# Shaping a minibinder against a translational machinery protein

We begin with a 76-residue minibinder that lays its third helix against a translational machinery protein from Betaproteobacteria, with the preceding loop reaching alongside. All structures and binding effects here are computed, not measured, and may be mistaken.

The target sequence, possibly one domain of the protein: MSHYHCVVWIDHREAHVIHFKPDDAEESIIHPKSKHKAHLHHKEGVIGPGKTPPDDKYNQEVADAIKDAGEILIVGPSTAKLELFKYLQKHAPAIAARVVSVETVDHPTDGQLLKFARRHFEADDRMRPQT

The starting binder: MSEAEELYRIARRYLKNGGSKEELKEFHERLLRFRRKIGSPFANANFSEGEPGYREELELFVYFAARFLKRYLESQ

Computed backbone of the complex, before any changes:
Amino acid sequence: MSHYHCVVWIDHREAHVIHFKPDDAEESIIHPKSKHKAHLHHKEGVIGPGKTPPDDKYNQEVADAIKDAGEILIVGPSTAKLELFKYLQKHAPAIAARVVSVETVDHPTDGQLLKFARRHFEADDRMRPQT
Amino acid sequence: MSEAEELYRIARRYLKNGGSKEELKEFHERLLRFRRKIGSPFANANFSEGEPGYREELELFVYFAARFLKRYLESQ
């Protein structure tokens, strides 16, 4: 079982997944398999008012990337983070249970994202009681 | 009743019954202040009012607040 923390920054174009512990981090990037899905929705009769449907394959790839993490922080600039969390609640409730927060973060560099996540989980650790 | 217990009951009420946007905004600010008081502030929990998903984001905040408060109360 992994003891690593994980942060995911996600929008509709890419997801940046960083698994980390105090002295180490591993980063990966996930892209939608159907990158041209928005172009397919230009056709009349498929495109409804203003919304692209959630991409289940994209969300599943992110779920697979974070499934072994002990605590997960999900961030992003807009609605993709909400769609990912809803997906996890429906299809991977064990993973959703390990998500500690969903927050708005504009597009950071991977270095900024990692620093943000480390600060978040350090604050949590200071609050934890001794058993 | 402690402030944490009160906030937990409020969060559970909103999860069960819903709340207005204004009520959820007020809860959000109150919880941020509580977390600062106990020495565990979030780095940032900005929600962009007026952006798509704002209401849903506030509702998720209540969801995570309830889970955080339950863990906090169990640890006291």

Along helix 3, the binder's Leu60, Tyr63 and Phe64 gather around the target's Phe85. Glu56, Glu57 and Arg71 form salt bridges with the target's Lys86, Lys81 and Glu71, respectively. In the loop, Ala43 rests against the target's Phe116. We compare each variant with the current lead, initially this design.

## P52R, E56A and S75P

The binder's Pro52 and Ser75 only graze the target's Thr79 and Pro129, while Glu56 leans on its Leu82 and pairs with its Lys86. Together, these mutations are predicted to diminish binding.

The binder shifts, Arg52 and Pro75 find no lasting partners, and Ala56 just brushes Leu82. The lost salt bridge may matter, but so may a helix-disrupting proline. We keep the starting design.

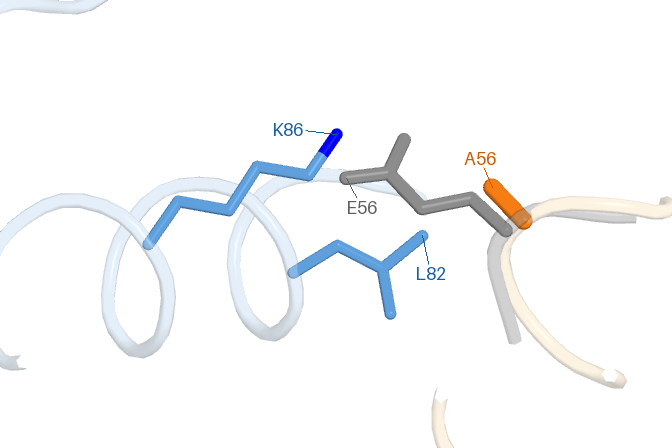
E56A near the target's Leu82 and Lys86, with the old side chain gray, the new one orange and target residues blue. In every panel, a dashed line is a polar contact in that particular model; some don't hold up in repeat predictions, and the text doesn't count them.

## E57Q, L60E and F68Y

The binder's Glu57 pairs with the target's Lys81, touches Leu82 and hydrogen-bonds to Thr104. Leu60 covers the target's Phe85, and Phe68 has no regular partner. This variant is predicted to destabilize the complex severely.

No reliable binding arrangement emerges. Removing the charge that faces a lysine and placing another against an aromatic ring could both be costly, though we cannot separate their effects.

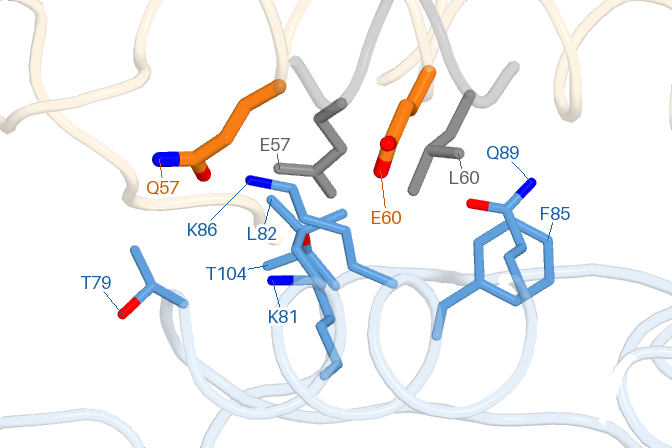
E57Q and L60E, with target residues including Lys81, Phe85 and Thr104.

## E57D

Now the binder's Glu57, partner to the target's Lys81 and Thr104, changes alone. The shortened side chain is predicted to diminish binding.

Again, the binder cannot be placed with confidence. Aspartate keeps the charge but is one methylene shorter, which suggests that reach matters here as well as charge.

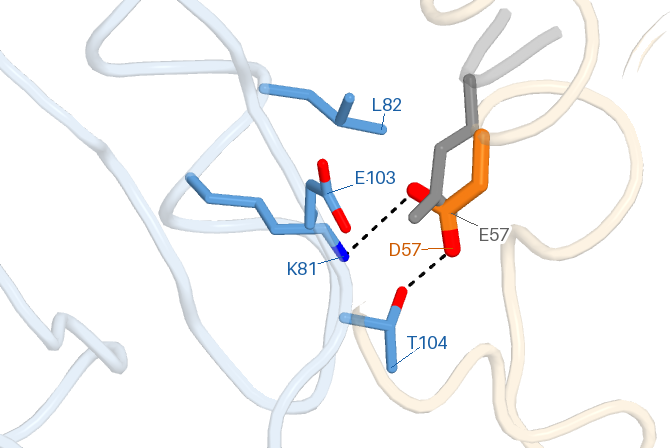
E57D beside the target's Lys81, Leu82, Glu103 and Thr104.

## Y72H

The binder's Tyr72 makes glancing contact with the target's Met127. With histidine there, predicted binding is essentially unchanged.

The smaller ring grazes the same methionine, so this peripheral contact seems to accept either side chain. Tyrosine stays.

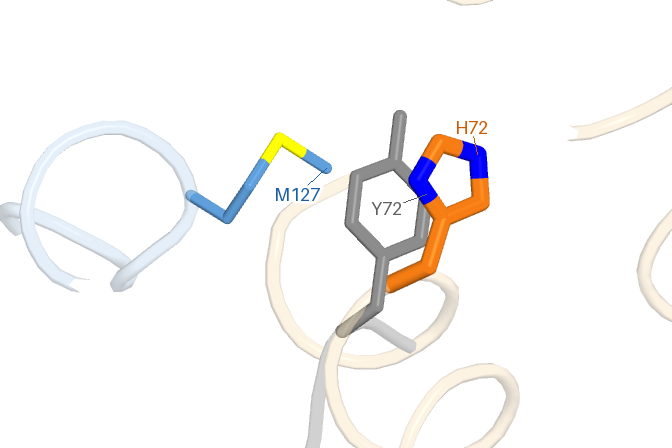
Y72H next to the target's Met127.

## S40N

In the binder's loop, Ser40 lightly touches the target's Ala123. Swapping it for asparagine is predicted to leave the complex about as stable as before.

Asn40 brushes the target's Ala123 and Met127, apparently too lightly to matter. The current lead is still the starting design.

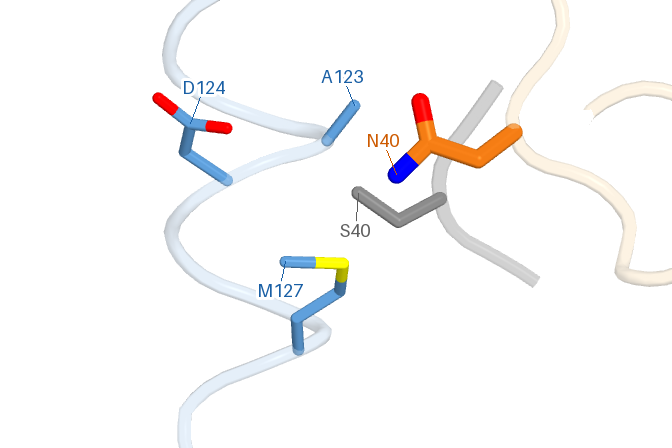
S40N near the target's Ala123, Asp124 and Met127.

## P52L, E57H and F64M

The binder's Pro52 skims the target's Thr79, Glu57 links its Lys81 and Thr104, and Phe64 nestles between its Phe85 and the stretch from Val99 to Val102. The three mutations are predicted to destabilize the complex.

In a shifted pose, Leu52 loses contact, His57 merely grazes Leu82, and Met64 gives up Val100 and Val102. New contacts, including a salt bridge from the binder's Glu51 to the target's Lys81, apparently fail to compensate.

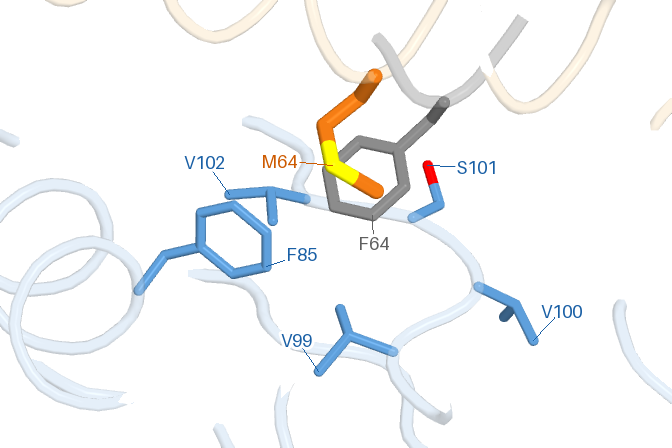
F64M among the target's Phe85 and Val99 through Val102.

## F64Y

This mutation adds just a hydroxyl to the binder's Phe64, the ring lodged against the target's Phe85, Val99 and Val102. It is predicted to diminish binding sharply.

The model yields no trustworthy pose. A likely explanation is that this largely hydrophobic site accommodates a polar group poorly, since burying a hydroxyl means stripping away its water.

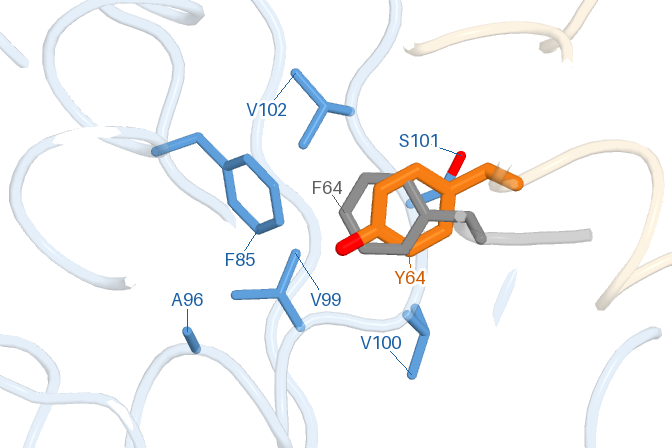
F64Y with the target's Phe85, Ala96 and Val99 through Val102.

## G19A, S40I and A43P

The binder's Gly19 makes no sustained contact, Ser40 brushes the target's Ala123, and Ala43 meets its Phe116. This combination is predicted to boost binding, and it becomes the current lead.

Ala19 stays off the interface, Ile40 settles against Ala123, and Pro43 lies against the target's Glu103. The binder's Pro41 now reaches the target's Phe116, Ala45 meets Asp106, and Glu57 adds a hydrogen bond to the Thr104 backbone, while Tyr63 leaves Phe85. A more hydrophobic, stiffer loop plausibly helps, although this variant cannot apportion the credit.

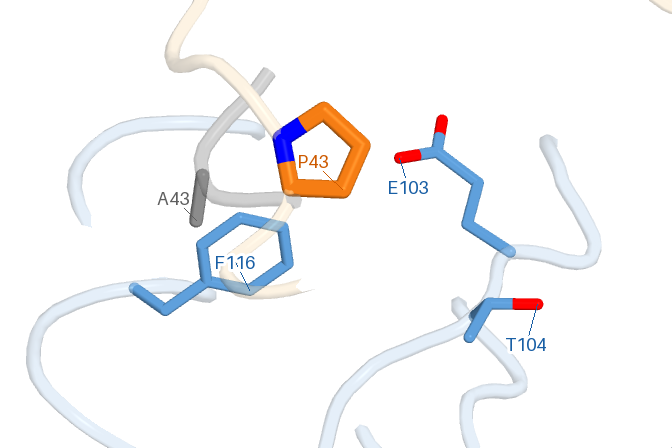
A43P near the target's Glu103, Thr104 and Phe116, with the old binder laid onto the new pose.

## E51D

The binder's Glu51 is a loop residue without a persistent target partner. Shortening it is predicted to stabilize the complex, so we carry E51D forward into the current lead.

Asp51 has no partner either, but the loop's contacts change. Pro43 moves onto the target's Phe116, and the binder's Asn44 forms a backbone-to-backbone hydrogen bond with the target's Asp106, which Ala45 releases. The benefit is probably indirect, through loop shape.

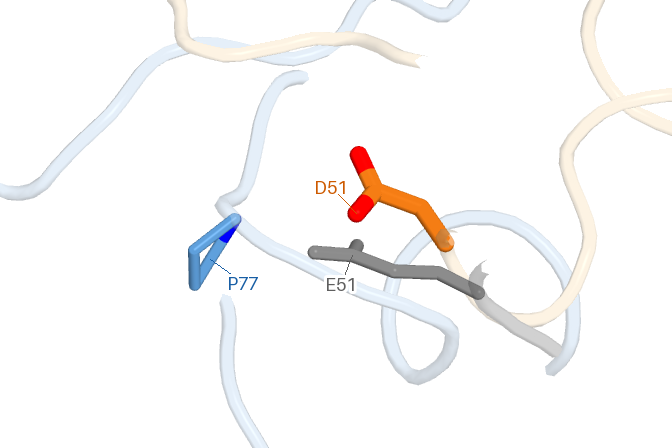
E51D with the target's Pro77.

## P41F, P43A and E56Y

The binder's Pro41 and Pro43 both rest on the target's Phe116, with Pro41 also touching Arg119. Glu56 pairs with the target's Lys86. Replacing all three is predicted to destabilize the complex greatly.

Phe41 lies against the target's His120, and Ala43 only skims Glu103. Tyr56 contacts the target's Leu82 and Lys86 and hydrogen-bonds to Gln89, but cannot form the salt bridge. The loop also loses Asn44's backbone bond and contacts made by Ile40 and Phe47, so disrupted loop geometry may be part of the cost.

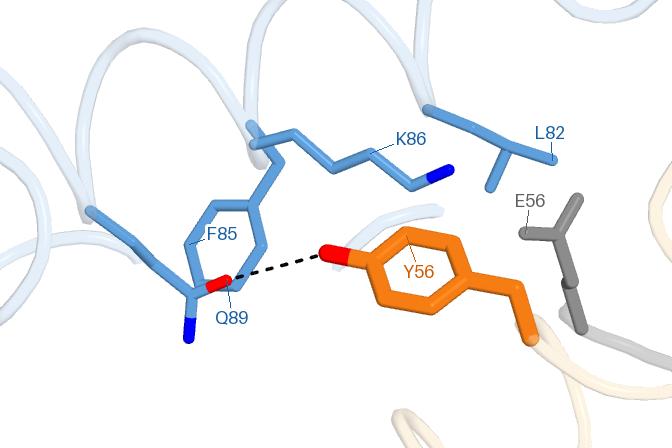
E56Y beside the target's Leu82, Phe85, Lys86 and Gln89.

## P43A

Here only the binder's Pro43, seated on the target's Phe116, returns to alanine. The reversion is predicted to diminish binding.

Ala43 contacts the target's Val105 instead, and although Pro41 gains its His120, the bond between Asn44 and the target's Asp106 disappears. This isolates a contribution from proline, whose restricted backbone may hold the next residue in position.

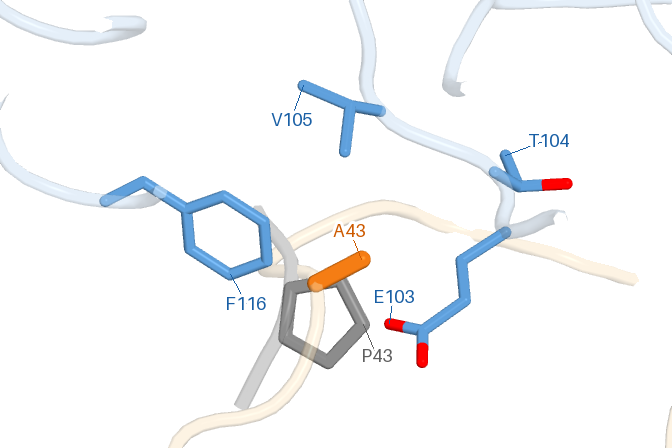
P43A with the target's Glu103, Thr104, Val105 and Phe116.

## P43E, E57S and F64Y

The binder's Pro43 touches the target's Phe116, Glu57 engages its Lys81 and Thr104, and Phe64 occupies the site beside its Phe85. Changing them together is predicted to diminish binding drastically.

Glu43 has no lasting contact, and Ser57 manages only a hydrogen bond to Lys81. Tyr64 keeps the neighbors phenylalanine had, so tyrosine can fit, though perhaps at a price for burying its hydroxyl. Any of the three could contribute.

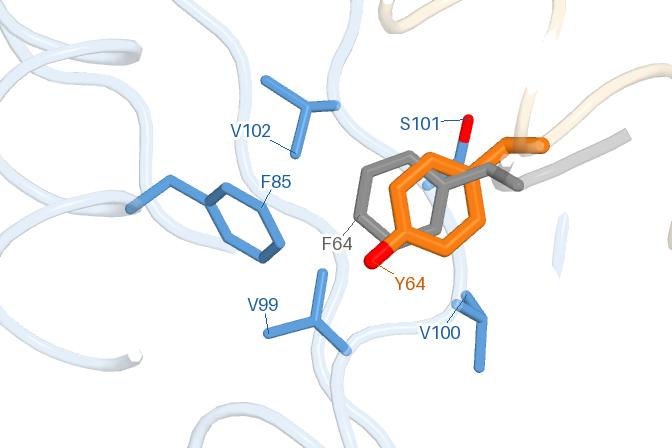
F64Y against the target's Phe85 and Val99 through Val102.

## Y63F

In the current lead, the binder's Tyr63 no longer touches the target consistently. Removing its hydroxyl is predicted to destabilize the complex.

Phe63 is equally unengaged, and the contacts do not explain the result.

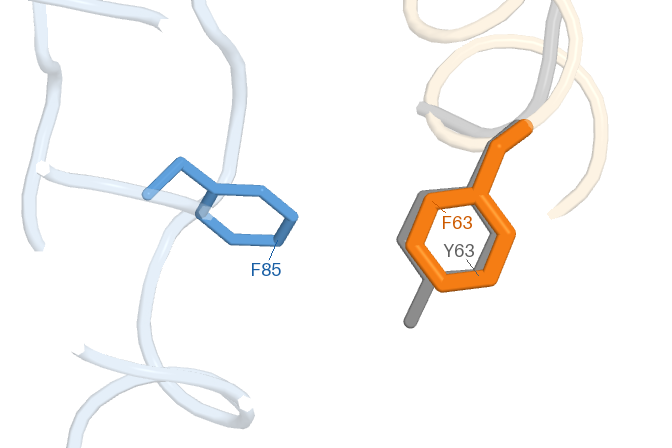
Y63F near the target's Phe85.

## Y63F, R67L and R71S

We see Y63F again, now with two more mutations. The binder's Arg67 hydrogen-bonds to the backbone of the target's Ala97, and Arg71 now pairs with its Asp124. Binding is predicted to stay about level.

Phe63 and Leu67 make no regular contact, while Ser71 hydrogen-bonds to the target's Arg128. The arginines thus appear replaceable, at least in this combination, which somehow offsets the cost of Y63F alone. The current lead stands.

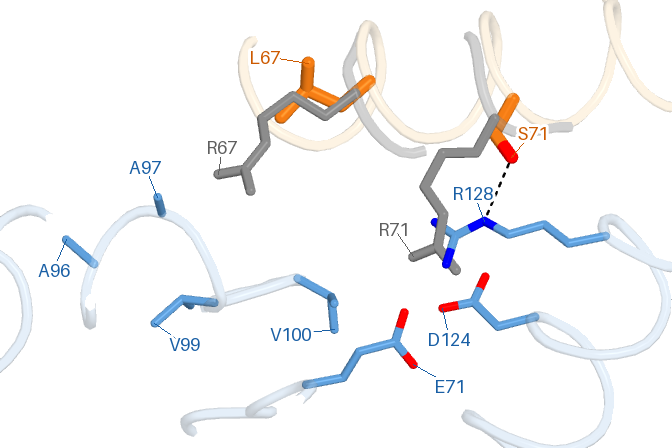
R71S and R67L, with target residues including Ala97, Asp124 and Arg128.

## P52V, R67N and F68E

The binder's Pro52 grazes the target's Ser78 and Thr79, Arg67 bonds to its Ala97 backbone, and Phe68 now lies against its Met127. This set is predicted to destabilize the complex substantially.

Val52 sits more firmly on Thr79, Asn67 loses the bond, and Glu68 remains against Met127. The binder's Leu60 also loses the target's Val102. Since the previous variant tolerated losing Arg67, we might suspect the new charge against methionine, but F68E is never tested alone.

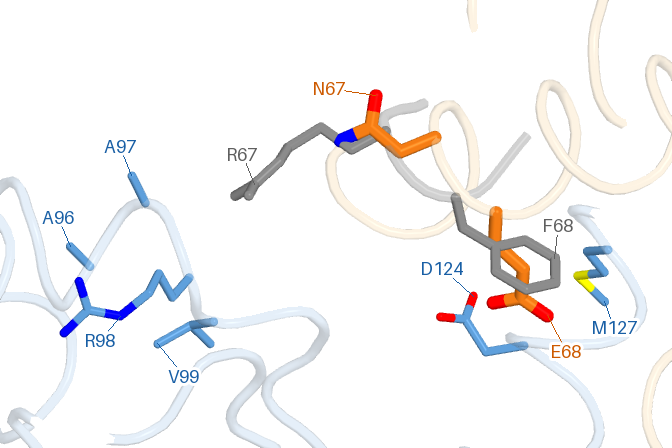
F68E and R67N, with target residues including Ala97, Asp124 and Met127.

## G53D

Just before helix 3, the binder's Gly53 lightly contacts the target's Thr79 and Leu82. Aspartate here is predicted to diminish binding steeply.

No convincing pose is found. There may be little room for a side chain, or the loop may need a backbone conformation that glycine adopts most easily.

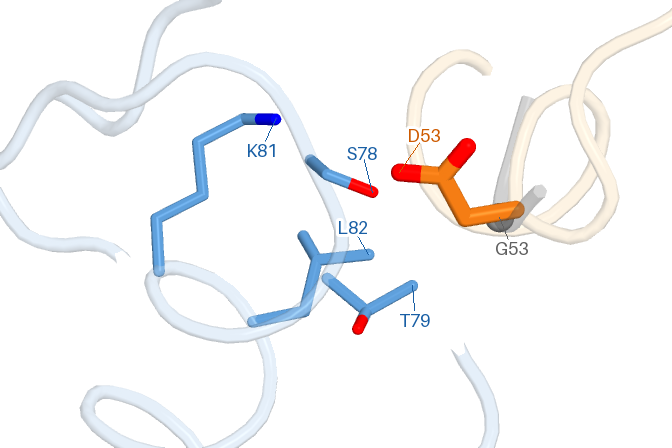
G53D beside the target's Ser78, Thr79, Lys81 and Leu82.

## A45S

The binder's Ala45 rests against the target's Thr104. Adding a hydroxyl is predicted to destabilize the complex by a wide margin.

Ser45 hydrogen-bonds to the Thr104 backbone, and the binder's Arg71 gains contact with the target's Met127. However, Ile40 loses the target's His120, Pro41 loses Phe116, and Asn44 loses its bond to Asp106. The new hydrogen bond seems to come at the expense of the whole loop's fit.

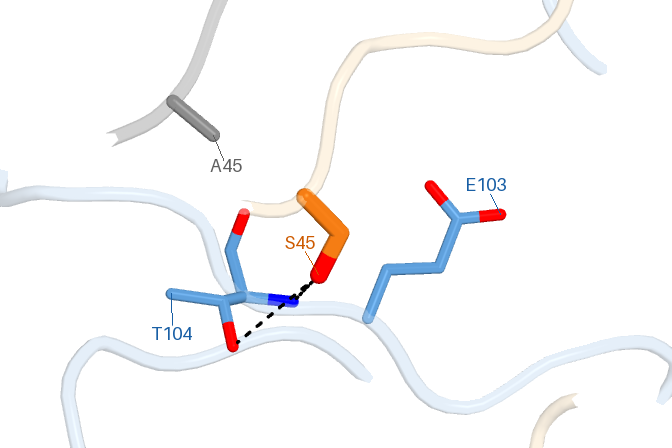
A45S near the target's Glu103 and Thr104, with the old binder laid onto the new pose.

## The final design and what the target favors

The best design carries G19A, S40I, A43P and E51D. It has a confidently modelled interface and is predicted to bind far better than the starting design.

Its sequence: MSEAEELYRIARRYLKNGASKEELKEFHERLLRFRRKIGIPFPNANFSEGDPGYREELELFVYFAARFLKRYLESQ

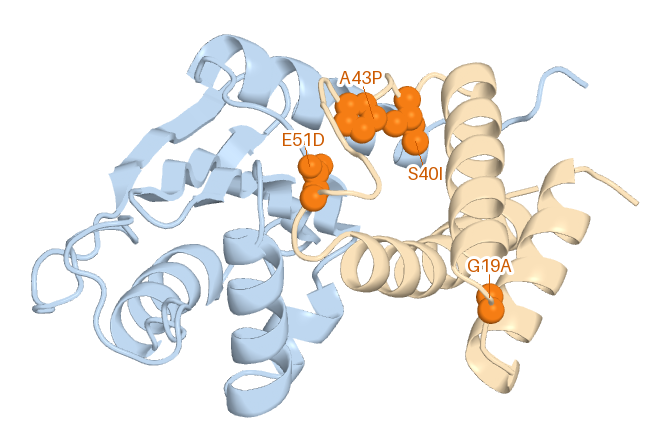
The whole final complex, target pale blue and binder pale orange, with side chains that differ from the start as orange spheres.

On helix 3, the predictions favor phenylalanine at binder position 64, against the target's Phe85 and Val99 through Val102, and a full-length glutamate at 57 to reach its Lys81 and Thr104. With less direct evidence, they support hydrophobic Leu60 and Phe68 against the target's Phe85 and Met127, and acidic Glu56 opposite its Lys86. Positions 67, 71 and 72 appear more forgiving.

In the binder's loop, they favor Pro43 against the target's Phe116, a small nonpolar Ala45 against its Thr104, and a shape that lets Asn44 bond to its Asp106 backbone. Ile40 and Pro41 extend that surface, though neither is isolated as a cause. Asp51, Gly53 and Tyr63 are worth keeping despite little or no direct contact.

The predictions argue against adding a hydroxyl at binder position 45 or 64, shortening Glu57, putting aspartate at 53, or trading the loop's overall fit for a new local contact.